# Nanobody edits at the interface with YmgB/AriR

The target was the biofilm development protein YmgB/AriR from Kosakonia.

Target sequence: MNNPTATLPQTLQSVFSVFEAEKEIIDEVTRELQAVKATVANKDIMLALIARVETETDVIRKDVLRNALELVVLRTLDV

Starting nanobody, numbered sequentially along the chain: QVQLQESGGGLVQAGGSLRLSCAASGNIFRYRIMGWYRQAPGKEREFVAAIDARGRAAYADSVKGRFTISRDNAKNTVYLQMNSLKPEDTAVYYCASLALLYWGQGTQVTVSS

Co-folded model of the target and the binder:
């Protein structure tokens, strides 16, 4: 693994402090999945975000959803 | 095949400025959050800055107020303007996508006291 886990939490903290709307969407999707699944993995969250991107028609909201997906991918590299 | 190519590194005295450029080939640039990371000898790679497709930027605390990230989507290029450079900014600087799915070979920045 090229990027040790110690640097990833600092990256996530810096990025989430600016991308708050993206964080809120990730949290919302996570809570929705937790209501219907025993365990929720980052892959489940990524698939749910992909589905939202595919149906979203507002350009700004679609960009926010794409950013949220990239942040979940970044978080997945930590494991 | 996707490539990221950094340029603009060099030797500069403390207090000086440099501007790094990162040219992207292929189509990875359009919707991606792009960023800069750096690695000094014997240290872990460190986040420096990121910028989304619409220009919102995030910075590591150590560079806030001194460094500015920007992008030119027509040229598929990301820039890092580095001002008020300090010896502790000495490192190899890498352009990358935020999730590190793509990154360049790096450009050396050396800040002498």
């Amino acid at each position: 693994m090229n990027n040790p886990t110690a640097t990833l939490p600092q990256t996530l903290q810096s990025v989430f402090s600016v991308f708050e709307a993206e964080k809120e969407i990730i949290d919302e999707v996570t809570r929705e999945l937790q209501a219907v699944k025993a365990t929720v993995a980052n892959k489940d969250i990524m698939l749910a975000l992909i589905a939202r991107v595919e149906t979203e028609t507002d350009v700004i909201r679609k960009d926010v959803l794409r950013n949220a997906l990239e942040l979940v991918v970044l978080r997945t590299l930590d494991v | 095949q996707v490539q990221l190519q950094e340029s603009g590194g060099g030797l500069v005295q403390a207090g000086g400025s440099l501007r790094l450029s990162c040219a992207a080939s292929g189509n990875i640039f359009r919707y991606r959050i792009m960023g800069w990371y750096r690695q000094a000898p014997g240290k872990e790679r460190e986040f420096v800055a990121a910028i989304d497709a619409r220009g919102r930027a995030a910075y590591a605390d150590s560079v806030k107020g001194r460094f500015t990230i920007s992008r030119d989507n027509a040229k598929n290029t990301v820039y890092l303007q580095m001002n008020s450079l300090k010896p502790e900014d000495t490192a190899v600087y890498y352009c990358a996508s935020l999730a590190l799915l793509y990154w360049g070979q790096g450009t050396q920045v050396t800040v002498s006291s």

All structures and effects on binding described here were computed predictions, not measurements.

## Contacts across the three binding loops

Step 1, Y31T+Y59T+L98F, was predicted to destabilize the complex greatly. In the starting binder, CDR1 Tyr31 lay against target Arg66, CDR2 Tyr59 grazed target Ser14, and CDR3 Leu98 packed against target Val15 and Leu74. The variant could not be placed reliably. A rigid phenylalanine may have fitted that aliphatic patch less well than leucine, but its effect was not isolated.

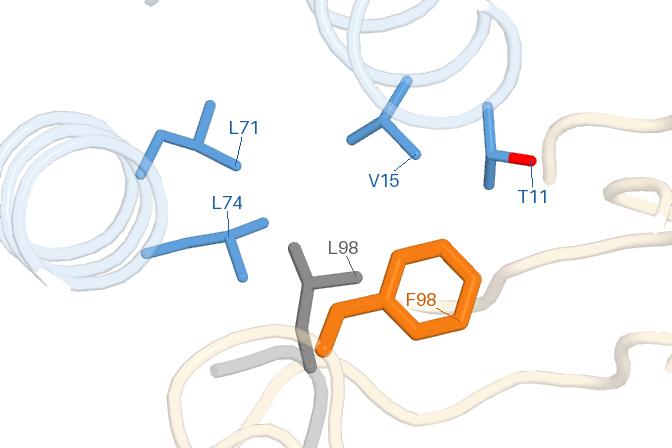
L98F beside target Val15, Leu71 and Leu74, with the old side chain gray, the new one orange and target residues blue. Each close-up shows one of several predicted models, with close polar atoms joined by dashes; some don't hold up in repeat predictions, and the text doesn't count them.

Step 2 applied Y31V+L100G to the starting design, and the modelled interface deteriorated sharply. The edits removed the aromatic ring resting on target Arg66 and a CDR3 side chain that brushed target Leu77. No dependable binding geometry emerged, and these modest contacts did not explain so large a loss.

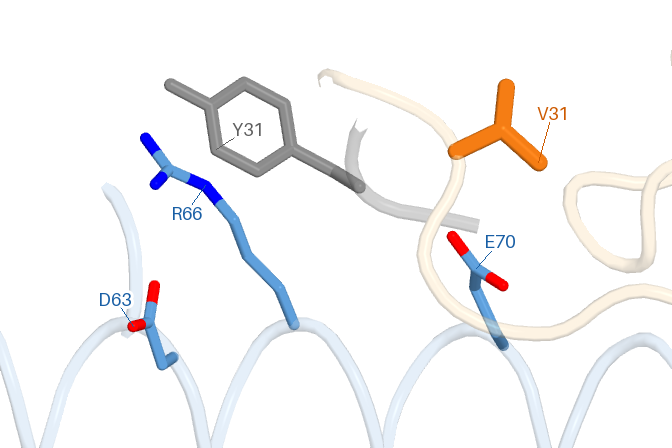
Y31V near target Asp63, Arg66 and Glu70.

With R54Y+A99L in step 3, the predicted destabilization was again large. CDR2 Arg54 had formed a salt bridge with target Asp63, which neutral tyrosine could not reproduce. CDR3 Ala99 had sat against target Val73 and Leu74, where leucine may have been too bulky. The variant's position was too uncertain to distinguish these explanations.

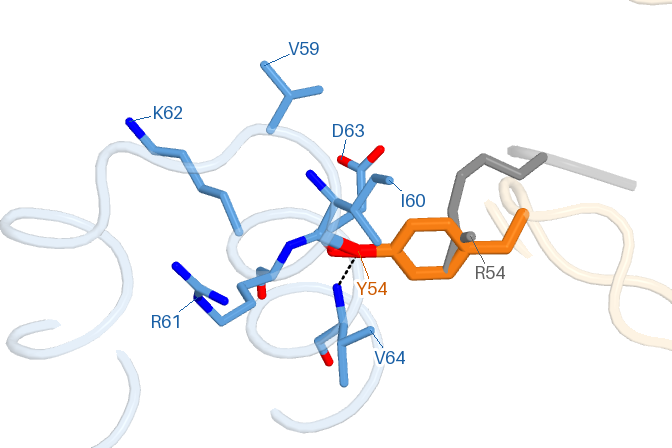
R54Y beside the target segment from Val59 to Val64, including Asp63.

Step 4, F29S+A99T, made the modelled interface deteriorate severely. CDR1 Phe29 had no persistent target contact, although it might have supported the loop's shape. Threonine put a branched side chain where the binder's small Ala99 had met target Val73 and Leu74, possibly crowding the helix. No reliable complex was obtained.

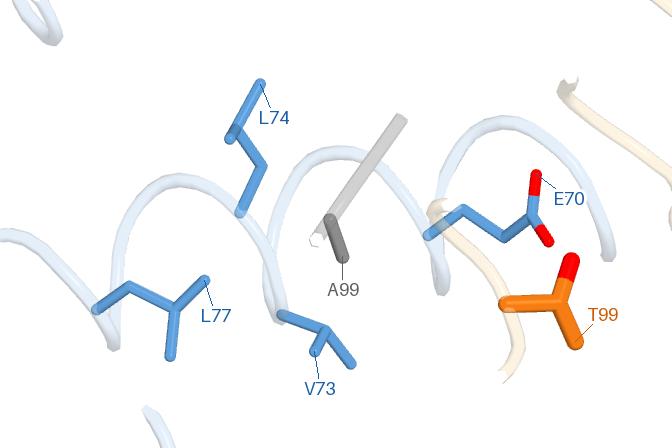
A99T overlaid on the earlier design's pose, near target Glu70, Val73, Leu74 and Leu77.

In step 5, Y31F+A57L was predicted to destabilize the complex strongly. The binder's ring beside target Arg66 lost only its hydroxyl, while CDR2 Ala57, at the margin of contact with target Val18, became larger. The variant had no well-defined placement, and the earlier contacts offered no clear reason.

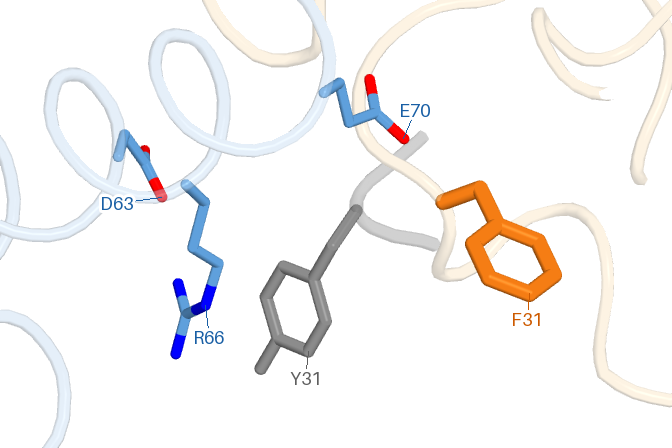
Y31F superimposed on the earlier design's pose, with target Asp63, Arg66 and Glu70.

Step 6 combined I33E+Y59D+L100Y, and the modelled interface deteriorated greatly. CDR1 Ile33 had packed against target Asn67 and Glu70, with a backbone hydrogen bond to the latter. Glutamate there may have been repelled by Glu70, though no trustworthy geometry was available to check this. Binder Tyr59 and Leu100 had made only glancing contacts. The starting design remained the current lead.

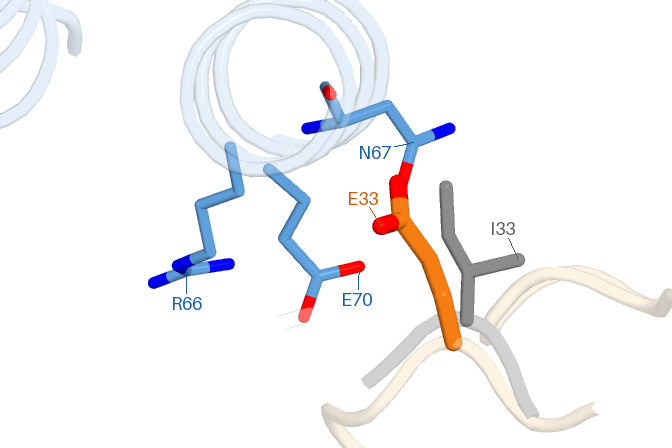
I33E laid onto the earlier design's pose, beside target Arg66, Asn67 and Glu70.

## The helix face around target Glu70

Step 7 introduced R32N+A99S, and the modelled interface improved. CDR1 Arg32 gave up its salt bridge with target Glu70, which Asn32 scarcely reached. In CDR3, Ser99 kept alanine's contact with target Val73, lost that with Leu74, and made both side-chain and backbone hydrogen bonds to Glu70. Serine may have suited this spot by adding a hydroxyl with little bulk, although the edits were not tested separately.

Elsewhere, binder Leu98 gained a backbone hydrogen bond to target Glu70, and binder Ile33 and Leu100 gained packing against target Phe19 and Leu77, respectively. Binder Arg54 lost its salt bridge with target Asp63. Both edits were carried forward in the current lead.

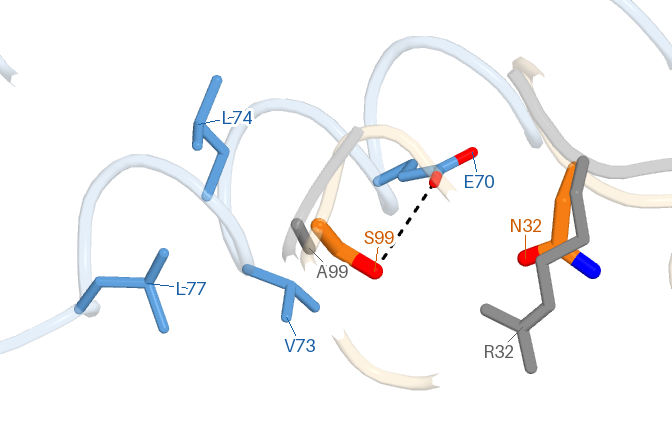
A99S and R32N with target Glu70, Val73, Leu74 and Leu77.

For step 8, R56F+L98R+S99N, the prediction was a large destabilization. Phenylalanine could not preserve the salt bridge between CDR2 Arg56 and target Glu22. Binder Arg98 brought a charge to the position facing hydrophobic target Val15 and Leu74, and asparagine enlarged the small residue bonded to target Glu70. Any of these could have contributed, since the variant found no convincing orientation.

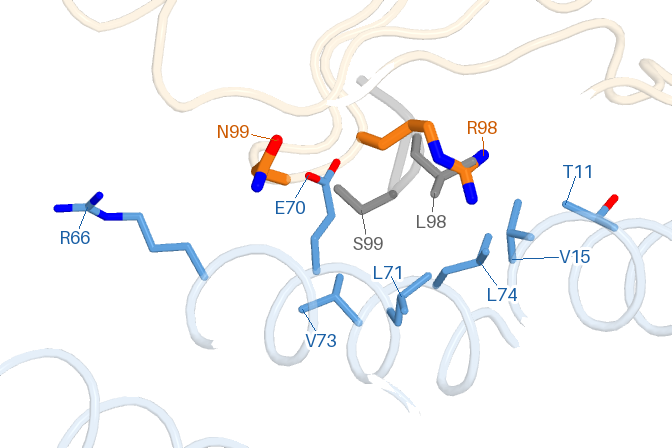
L98R and S99N overlaid on the earlier design's pose, near target Val15, Glu70, Val73 and Leu74.

Step 9, Y31V+A53R+L100G, was predicted to stabilize the complex. Binder Val31 exchanged tyrosine's packing against target Arg66 for a faint contact with Glu70, and binder Gly100 only skimmed target Leu77. CDR2 position 53 made no steady contact as either alanine or arginine. The gains appeared at binder Asn32, which now hydrogen-bonded to target Asp63 and Asn67 and made a backbone bond to Glu70. Meanwhile, Glu70 lost its packing with binder Ile33 and its backbone bonds with binder Leu98 and Ser99.

The benefit may therefore have come from a shift in how the loops sat. Because Y31V+L100G had fared badly in step 2, its effect apparently depended on A53R, the step 7 edits, or both. All three edits joined the current lead.

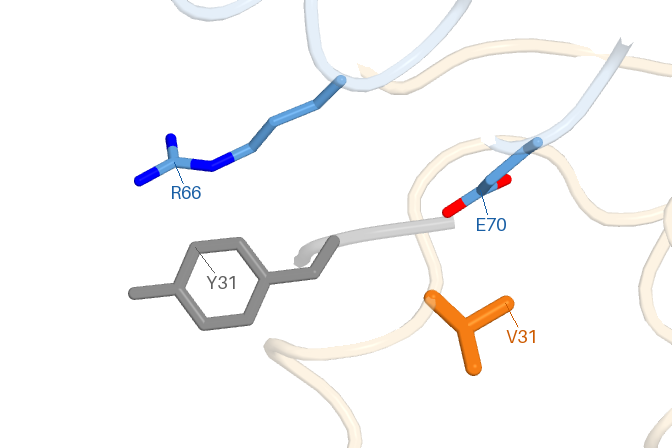
Y31V beside target Arg66 and Glu70.

## Contacts with target Val73 and nearby residues

After L98R+S99V in step 10, the modelled interface deteriorated sharply. In the current lead, Leu98 packed against target Val15 and Leu74, and Ser99 against target Val73. The variant could not be positioned with confidence. As in step 8, a charge at the hydrophobic patch and a larger neighbor were plausible but inseparable causes.

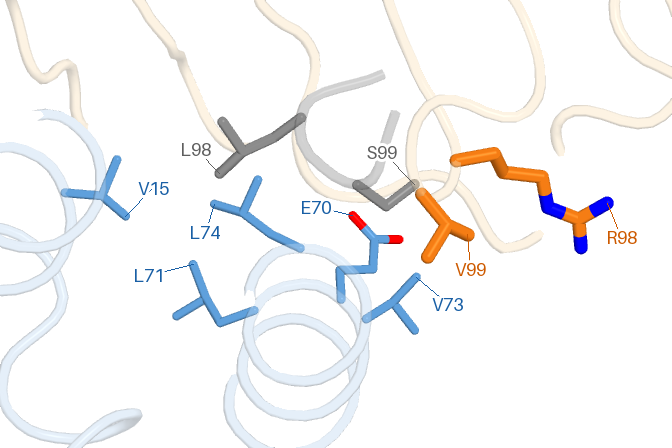
S99V and L98R superimposed on the earlier design's pose, with target Val15, Glu70, Val73 and Leu74.

Step 11 paired D52V+S99V and was predicted to destabilize the complex greatly. CDR2 Asp52 had packed against target Phe19 and hydrogen-bonded to target Asn67, despite lying near the target's acidic Glu22 and Asp63. Valine removed that like charge but also the hydrogen-bonding group. This loss, or branching beside target Val73, may explain why no reliable placement emerged.

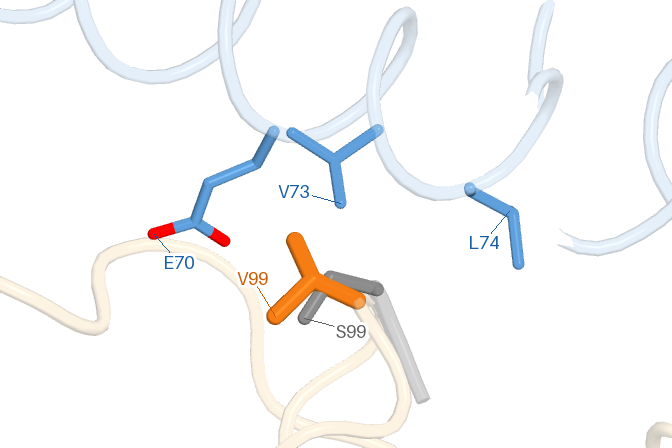
S99V near target Glu70, Val73 and Leu74.

## The Asp63 and Asn67 patch and the interface margins

In step 12, N32H+I33L+R54H caused the modelled interface to deteriorate greatly. Binder His32 lay against target Arg66 and kept the backbone bond to Glu70, but lacked asparagine's hydrogen bonds to Asp63 and Asn67. Binder Leu33 retained isoleucine's contacts and added packing against target Glu70. Arg54, which in the current lead formed salt bridges with target Glu22 and Asp63, gave way to a histidine that only packed against and hydrogen-bonded to Asp63.

Binder Tyr59 also lost a backbone bond to target Ser14. The polar losses probably outweighed both the extra packing and the easing of repulsion between binder Asp52 and target Asp63.

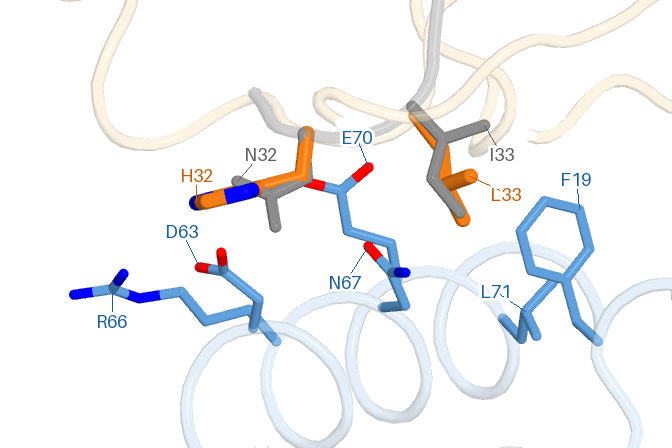
I33L and N32H among target Phe19, Asp63, Arg66, Asn67, Glu70 and Leu71.

Step 13, N32K+D52V+Y59Q, was predicted to be strongly destabilizing. It replaced both binder side chains that hydrogen-bonded to target Asn67, along with the tyrosine beside target Ser14. The new contacts could not be established, but disruption around Asn67 was a reasonable inference, even with a charge change that should have suited the nearby acidic residues.

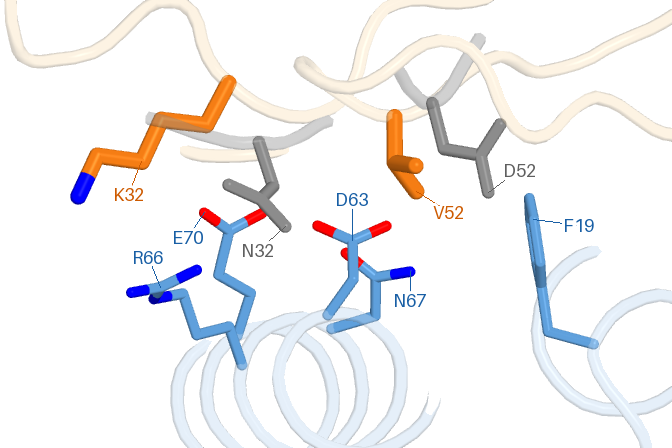
D52V and N32K near target Phe19, Asp63, Asn67 and Glu70.

With A57W+L101Y in step 14, the modelled interface deteriorated severely. Binder Ala57 had just reached target Val18, and CDR3 Leu101 had rested against target Val73. The aromatic replacements may have been too large for these margins, though the variant's uncertain placement left this unresolved.

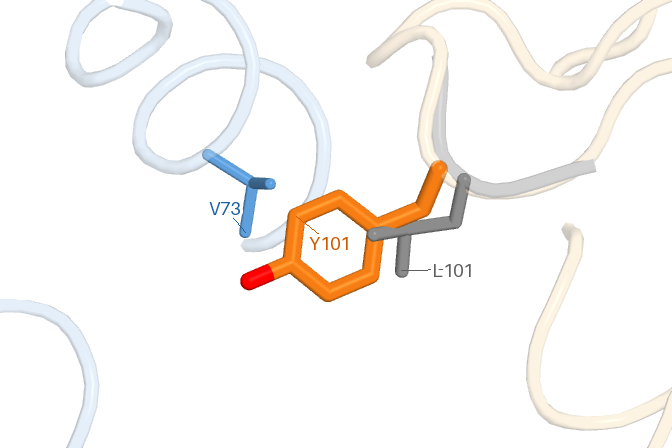
L101Y beside target Val73.

Step 15 made R30N+D52M, with a large predicted destabilization. CDR1 Arg30 had only grazed target Glu70, but its charge may have complemented that acidic surface. Methionine could not reproduce the hydrogen bond from binder Asp52 to target Asn67, and no dependable geometry emerged to show any compensating packing.

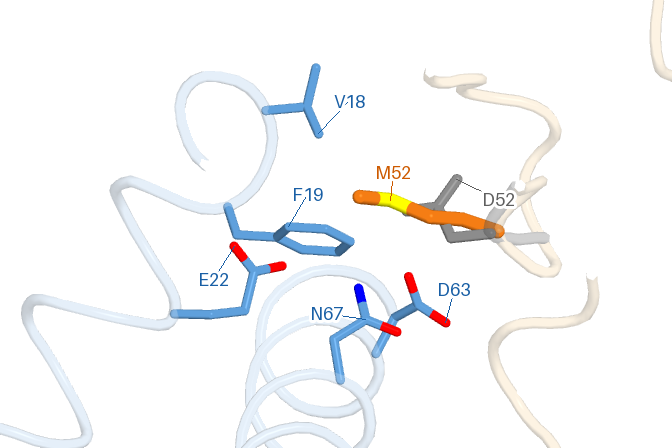
D52M with target Val18, Phe19, Glu22, Asp63 and Asn67.

Step 16, N32F+D52N+R54Y, was predicted to destabilize the complex severely. Phenylalanine lacked the amide that had linked binder Asn32 to target Asp63 and Asn67, and tyrosine lacked the charge behind binder Arg54's salt bridges. The variant had no reliable orientation, and the conservative D52N could not be judged apart from these changes.

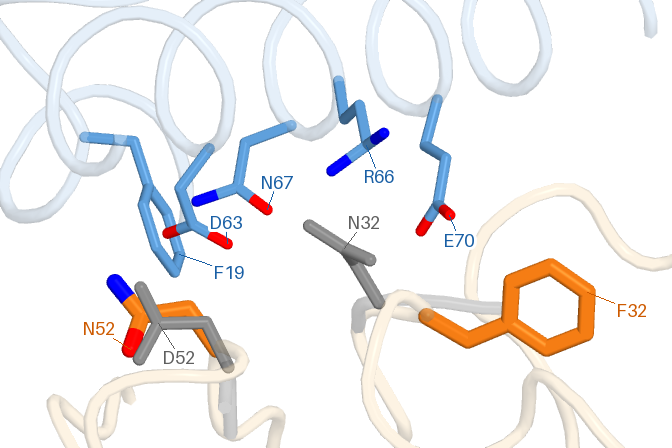
N32F and D52N laid onto the earlier design's pose, near target Phe19, Asp63, Asn67 and Glu70.

## The interface as a whole

The best design came from step 9 and carried Y31V+R32N+A53R+A99S+L100G. Its modelled interface was greatly improved over the start and was predicted with moderate confidence.

Final sequence: QVQLQESGGGLVQAGGSLRLSCAASGNIFRVNIMGWYRQAPGKEREFVAAIDRRGRAAYADSVKGRFTISRDNAKNTVYLQMNSLKPEDTAVYYCASLSGLYWGQGTQVTVSS

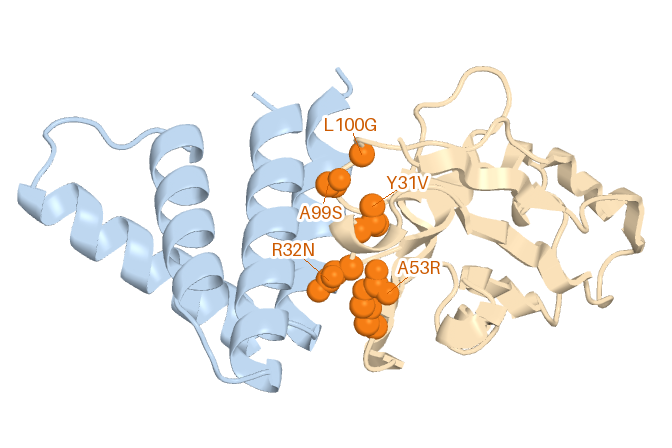
The final complex, with the target pale blue, the binder pale orange and side chains that differ from the start as orange spheres.

The predictions favored polar partners for the target's acidic, hydrogen-bonding surface. These were a compact amide at binder position 32 for target Asp63 and Asn67, aspartate at 52 for Asn67, and arginines at 54 and 56 for Glu22, with Arg54 also reaching Asp63.

Hydrophobic packing came from binder Ile33 against target Phe19 and Leu71, framework Phe47 against target Thr11 and Val15, and binder Ala58 against target Val15 and Val18. In CDR3, the favored arrangement was aliphatic Leu98 against target Val15 and Leu74, with a small residue at 99 and leucine at 101 beside target Val73.

The predictions disfavored binders with an acid at 33, a charge or aromatic ring at 98, anything larger than serine at 99, or added bulk at 57. They also disfavored replacing Asn32, Asp52 or the salt-bridging Arg54 and Arg56. Since every step combined edits, these preferences remained inferences about individual positions.